Biochemist: The target is a DUF2019 domain-containing protein from Ruminococcus sp., with the sequence: MELIIIKYIDYAIELEEINKDGLSHGNNLRRNNSLADKLRKIAKNIESKTPKCKNAFAELLRHDNSNVRMWCAHHILEVMNYDDETRKNALLIIKDASFVSYGEKLWLKNWINNNPQDALLI

The starting design is a 69-residue minibinder: SKEERELRALFRELKSLAAQVRAIKKKHPSSDKKAQAEIAALMKKINAVLKKLSDFADQNNGKIPEVDQ

Computed backbone of the complex, before any changes:
Amino acid sequence: MELIIIKYIDYAIELEEINKDGLSHGNNLRRNNSLADKLRKIAKNIESKTPKCKNAFAELLRHDNSNVRMWCAHHILEVMNYDDETRKNALLIIKDASFVSYGEKLWLKNWINNNPQDALLI
Amino acid sequence: SKEERELRALFRELKSLAAQVRAIKKKHPSSDKKAQAEIAALMKKINAVLKKLSDFADQNNGKIPEVDQ
């Protein structure tokens, strides 16, 4: 597994840990925003790498940690370019979360509104 | 903006609720059942505010902008 993908996983797990009891003002909020930016930057960097690296990144959609799956799913759709099968798998992860998360429900509604072709995938 | 006003209100509410919990803990031992029931009710409200912040972050690439309080 490439080092950059390991770093992505580690940052996503740290995000889960610092948000375990909810976001708070101050240093946790600053760390949260910094980690979110680091994850997005890693995803953009992987987009320009080899097909092998991109395929390994997409395997994170099946990672044991749900926060890793969720961050990966959002980045595959928002800042990367994958085939319809991979995009469908990412959308299904977010759709499943949308049944219990208002934030994910609203994200998915807005995503489909701006990307109506993706409604056909789910 | 509307989003900034809502965020400021959420942070003000969180700060107020946390202060109320601290005040109860300072005045009452953990064996005081009435005080613990009041803390539990306040924690319910705190959790609702934190969930609203999480919902906001979901719309904003996982981030919550820092706003004046």

How does it sit?

Structural biologist: All structures and binding outcomes here are computational predictions, not measurements. The binder's second helix lays Leu50 against target Gly22, and Asp55, Asp58 and Gln59 along target Tyr102 to Trp107. In the following loop, Lys63 and Glu66 form salt bridges with target Asp37 and Arg30, while Ile64 covers target Leu23 and Leu29.

Biochemist: Call the best design so far the template. Is the binder's Phe56 to Trp mutant an improvement?

Structural biologist: No, a predicted step backward. Phe56, in the second helix, has no stable target contact, and the mutant has no reliable pose, so contacts offer no explanation.

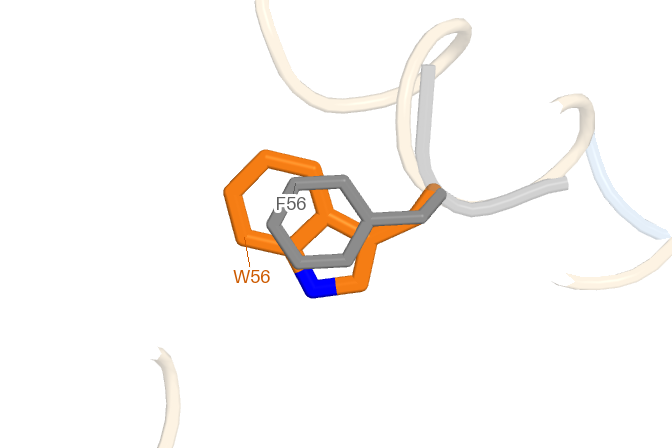
Phe56 to Trp, with no target residue near enough to draw; close-ups show old side chains gray, new ones orange and target residues blue. The close-ups each come from a single predicted structure, whose polar contacts are dashed; the description keeps to bonds found in a majority of the models.

Biochemist: What does Asp55 to Glu do to affinity?

Structural biologist: It lowers predicted affinity sharply. Asp55 rests on target Tyr102 and Gly103, hydrogen-bonding to the glycine's backbone. Glutamate keeps the charge, yet no convincing pose emerges, suggesting that this spot needs a short side chain with precise geometry.

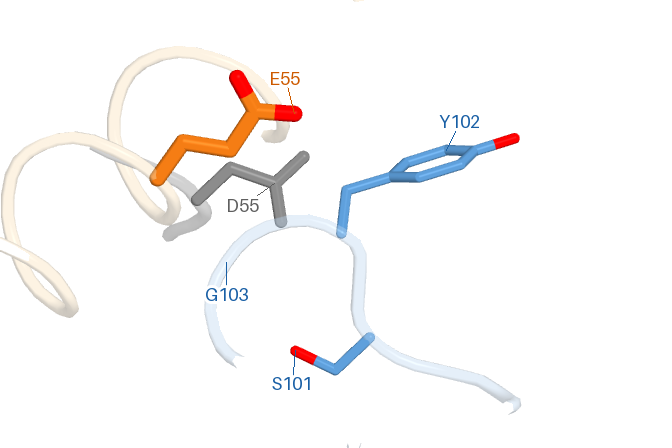
Asp55 to Glu, with target Ser101, Tyr102 and Gly103.

Biochemist: With Leu14 to Val, Ala57 to Met and Val67 to Ala, does it bind more tightly?

Structural biologist: No, far less tightly in the model, with no dependable placement. Of these, only Ala57 even grazes the target, at Leu23. Methionine might crowd that spot, but the substitutions can't be separated.

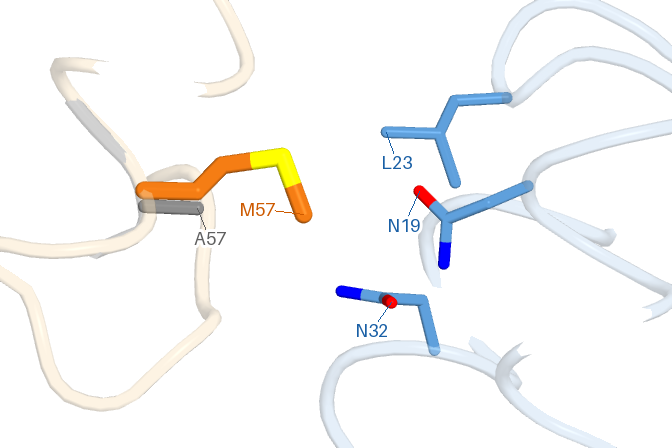
Ala57 to Met, with target Asn19, Leu23 and Asn32.

Biochemist: Is Asp58 to Glu with Asn61 to Met an improvement?

Structural biologist: No, a large computed step backward, and the pose is uncertain. Asp58 lies near target Glu104, and glutamate preserves that like-charge pairing. Methionine removes a polar loop group that skims target Arg40 and Glu78. Either could matter.

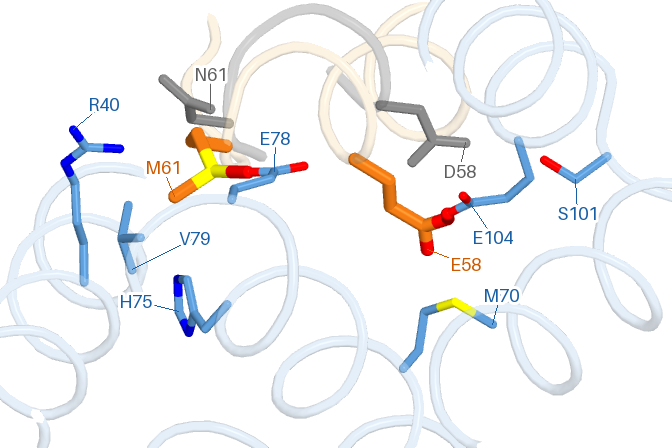
Asp58 to Glu and Asn61 to Met, with target residues including Arg40, Glu78 and Glu104.

Biochemist: What do Leu50 to Ile, Asp55 to Val and Ile64 to Met do?

Structural biologist: Predicted affinity plunges, leaving no trustworthy pose. All three positions touch the target. Valine can't supply Asp55's hydrogen bond, though reshaped packing at the other two may contribute.

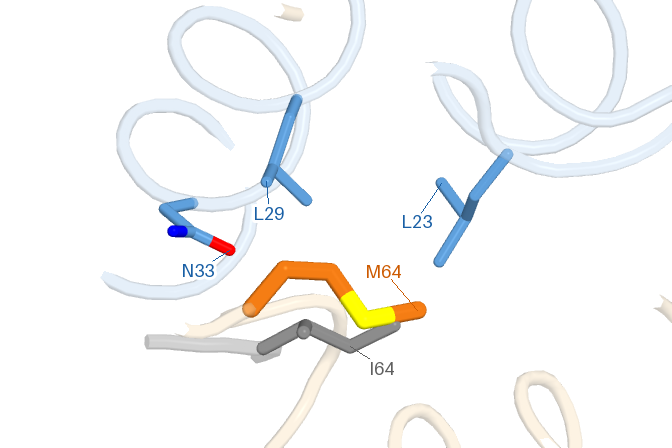
Ile64 to Met, overlaid on the earlier pose, with target Leu23, Leu29 and Asn33.

Biochemist: Do Phe11 to Leu and Lys63 to Ala tighten binding?

Structural biologist: No, modelled binding is much weaker, without a credible pose. Alanine can't make Lys63's salt bridge to target Asp37. Phe11, in the first helix, only brushes target Leu29, but could matter to the fold.

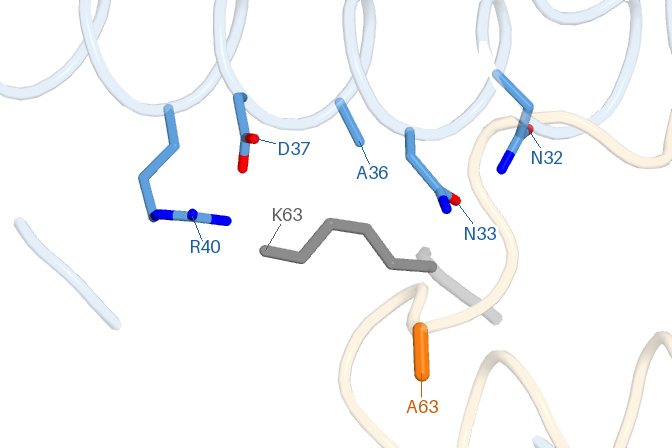
Lys63 to Ala, overlaid on the earlier pose, with target Asn33, Ala36 and Asp37.

Biochemist: Is Gln69 to Ile an improvement?

Structural biologist: Yes, a predicted improvement, and it becomes the template. Neither side chain at this last position holds a lasting target contact, so the interface doesn't explain the gain.

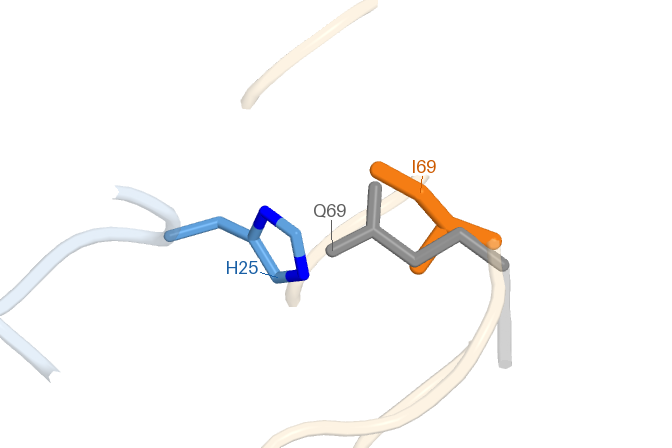
Gln69 to Ile, with target His25.

Biochemist: What do Leu14 to Arg and Glu66 to Val do to affinity?

Structural biologist: They are expected to lower it greatly, and no pose is reliable. Valine forfeits Glu66's salt bridge with target Arg30. Arginine adds charge where Leu14 just reaches target Ser24, and might disturb the helices' packing.

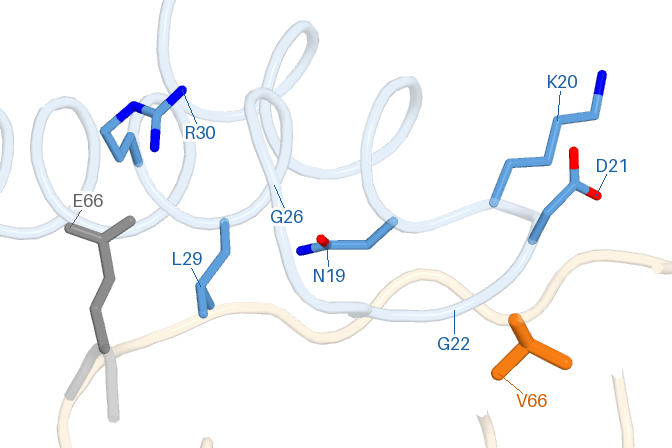
Glu66 to Val, overlaid on the earlier pose, with target residues including Leu29 and Arg30.

Biochemist: Does the Ala57 to Pro mutant bind more tightly?

Structural biologist: No, far less tightly, by prediction. The binder shifts, and position 57 moves from the fringe of target Leu23 onto target Glu104. Binder Glu3 gains salt bridges to target Lys105 and Lys109, while binder Phe11 and Leu50 lose packing. Proline lacks a backbone NH and probably distorts the second helix.

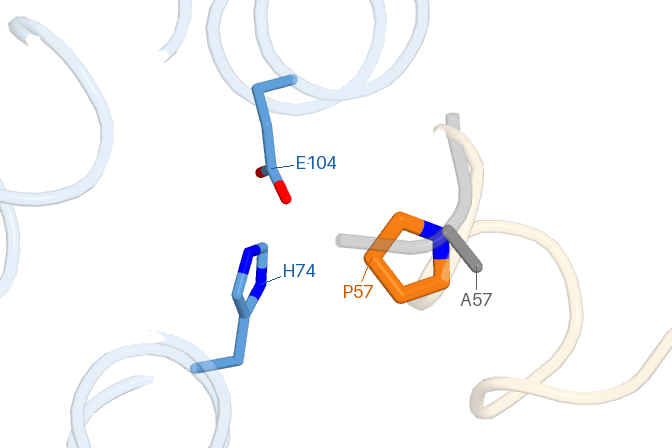
Ala57 to Pro, with the old binder overlaid on the new pose, beside target His74 and Glu104.

Biochemist: Is Lys63 to Arg an improvement?

Structural biologist: No, a modelled step backward. Arginine keeps the salt bridge to target Asp37 and contact with Asn33, but loses Ala36. Charge alone seems insufficient, and lysine's slimmer tip may fit better.

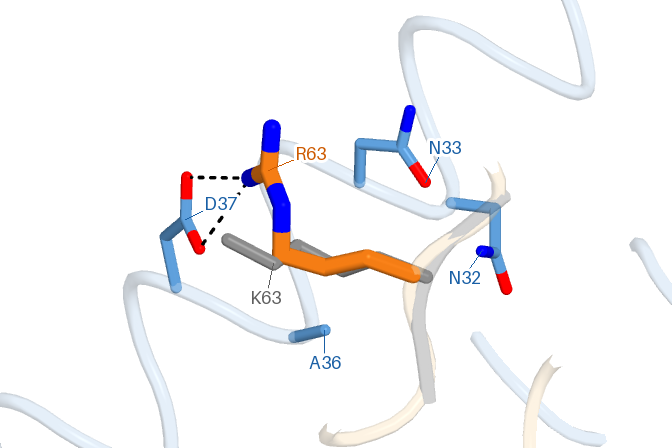
Lys63 to Arg, with target Asn33, Ala36 and Asp37.

Biochemist: What do Ser1 to Asp, Glu38 to Leu and Asp58 to Met do?

Structural biologist: They raise predicted affinity, and all carry forward. Asp1, unlike serine, pairs with target Lys109. Position 58 trades an acid near target Glu104 for methionine against target Trp71 and His74, plausibly replacing repulsion with packing. Position 38 stays off the interface. The pose shifts, bringing binder Lys2 and Glu3 onto target Tyr102, while binder Phe11 and Leu50 lose contacts. No single substitution can claim the gain.

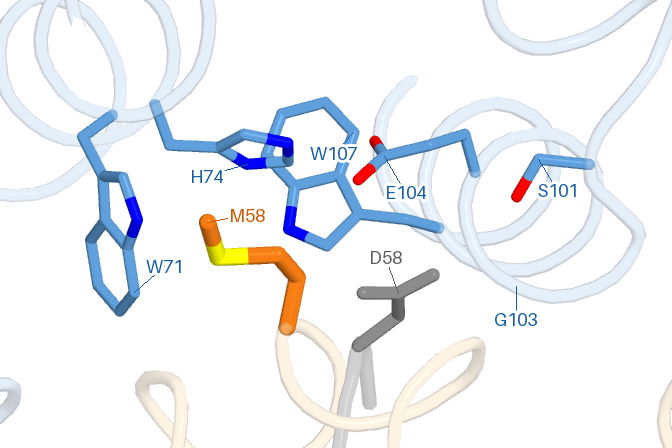
Asp58 to Met, with target residues including Trp71, His74 and Glu104.

Biochemist: Do Glu3 to Ala, Glu4 to Tyr and Glu66 to Asp tighten binding?

Structural biologist: No, computed binding is far weaker. Alanine gives up Glu3's packing and its salt bridges to target Lys105 and Lys109. Tyr4 finds no steady partner, and the shorter Asp66 loses the bridge to target Arg30. The pose moves, and binder Asp1 and Lys2 lose their contacts too, so both ends appear loosened.

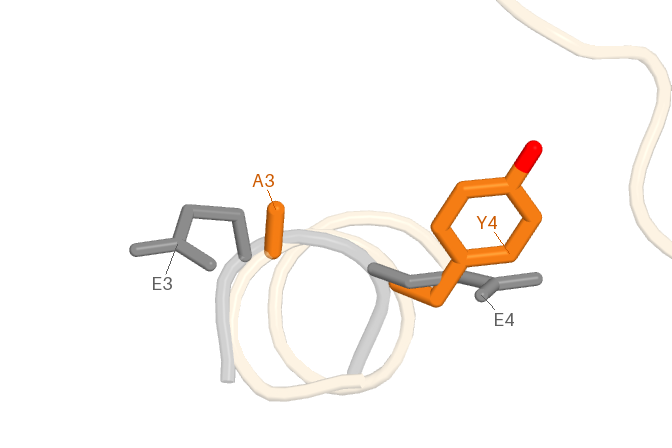
Glu3 to Ala and Glu4 to Tyr, with the old binder overlaid on the new pose and no target residue near enough to draw.

Biochemist: Is Glu4 to Asp with Gln59 to Leu an improvement?

Structural biologist: Yes, a predicted improvement, and the new template. Position 4 only skims target Leu106 either way. Leu59 keeps glutamine's packing on target Leu106 and Trp107 but gives up a hydrogen bond to Asn110, and binder Glu3 loses its bridge to target Lys109. Leucine may better suit that greasy patch, though its effect isn't isolated.

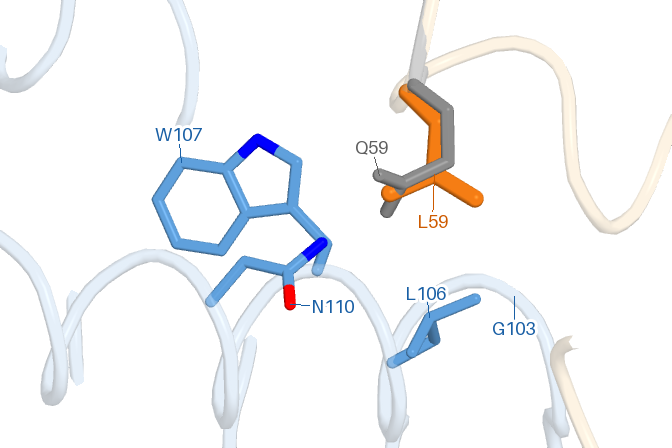
Gln59 to Leu, with target Leu106, Trp107 and Asn110.

Biochemist: What does Met58 to His do to affinity?

Structural biologist: Nothing meaningful; predicted affinity holds steady, and methionine stays. Histidine also lies against target Trp71 and His74, so those rings seem to accept either partner. Binder Gly62 loses its backbone hydrogen bond to target Asn32 at no apparent net cost.

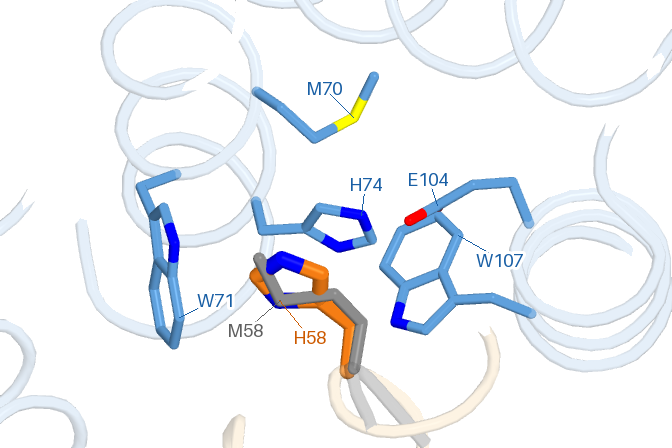
Met58 to His, with target residues including Trp71 and His74.

Biochemist: Does the Ile64 to Gln mutant bind more tightly?

Structural biologist: No, less tightly in the model. Glutamine keeps the backbone hydrogen bond to target Asn33 and the contact with Leu29, adding Leu23. But it puts a polar group among leucines, and binder Glu66 loses its bridge to target Arg30. Either may explain the drop.

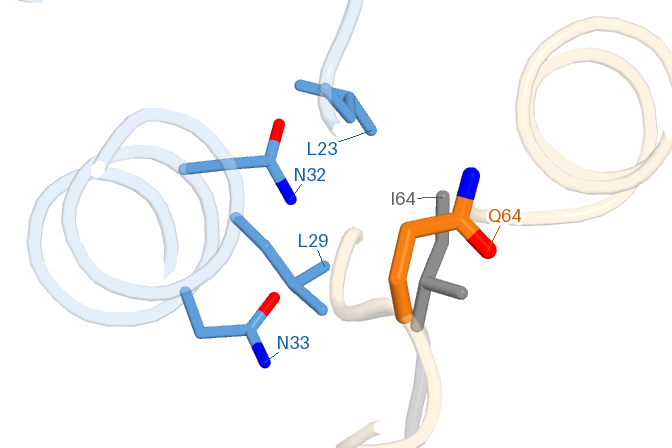
Ile64 to Gln, with target Leu23, Leu29 and Asn33.

Biochemist: Is Lys51 to Thr with Pro65 to Tyr an improvement?

Structural biologist: No, it's predicted to be on par, so the template stands. Lys51 only brushes target Asn19, whereas threonine meets target Gly22 and hydrogen-bonds to Leu23's backbone. Binder Asn47 loses those same contacts, which looks like an exchange. Tyr65, like proline, hardly reaches target Leu29.

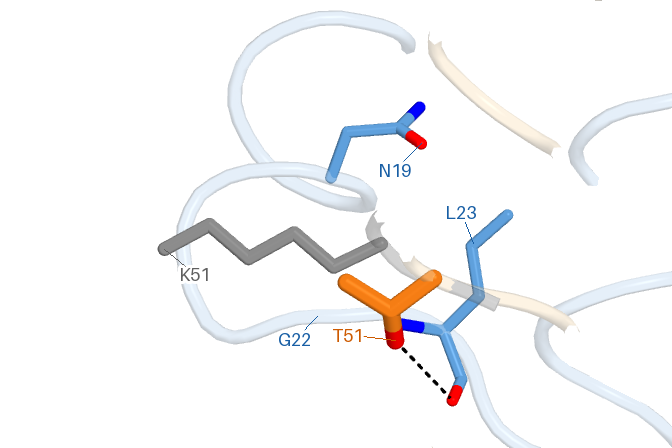
Lys51 to Thr, with target Asn19, Gly22 and Leu23.

Biochemist: What do Lys51 to Asp and Leu59 to Phe do?

Structural biologist: They lower expected affinity steeply. Phe59 keeps target Leu106 and Trp107 and adds Asn110, while Asp51 makes no stable contact. Binder Asn47 loses its hydrogen bonds to the backbone of target Leu23 and Ser24. The larger ring or the reversed charge may unsettle the second helix's fit.

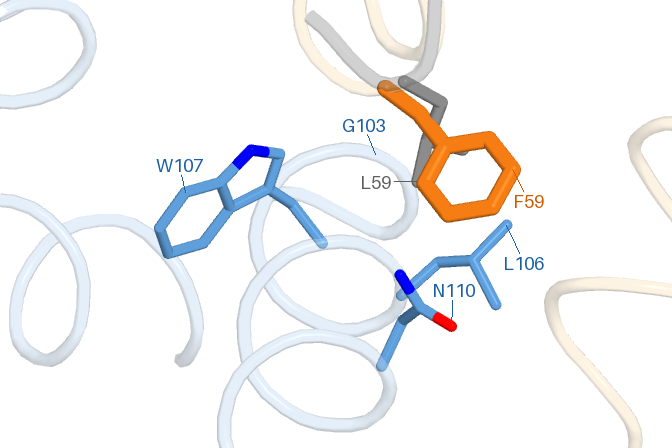
Leu59 to Phe, with target Leu106, Trp107 and Asn110.

Biochemist: Which design comes out best overall?

Structural biologist: The one carrying Ser1 to Asp, Glu4 to Asp, Glu38 to Leu, Asp58 to Met, Gln59 to Leu and Gln69 to Ile. It is predicted to bind far better than the start, with a confidently modelled interface: DKEDRELRALFRELKSLAAQVRAIKKKHPSSDKKAQALIAALMKKINAVLKKLSDFAMLNNGKIPEVDI

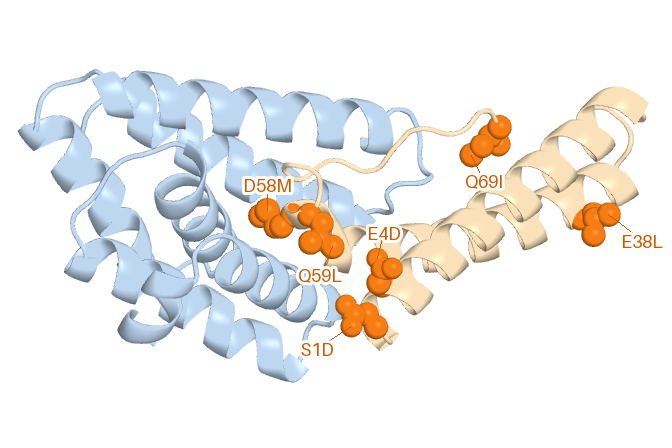
The final complex, with the target pale blue, the binder pale orange and side chains that differ from the start as orange spheres.

Biochemist: So what does this target want from a binder?

Structural biologist: At the binder's N-terminus, the predictions favor acidic Asp1 and Glu3 facing target Lys109 and Lys105. In the second helix, they favor polar Asn47 at target Leu23 and Ser24, and short Asp55 hydrogen-bonding to target Ser101 through Gly103. Position 58 suits methionine or histidine against target Trp71 and His74, and position 59 leucine on target Leu106 and Trp107. The loop does best with Lys63 for target Asp37, hydrophobic Ile64 on target Leu29, and Glu66 long enough to reach target Arg30. Several of these preferences rest on combined substitutions.

The predictions disfavor tryptophan at binder position 56, proline at 57 and glutamine at 64. Even swaps that preserve charge, glutamate at 55 or arginine at 63, are best avoided.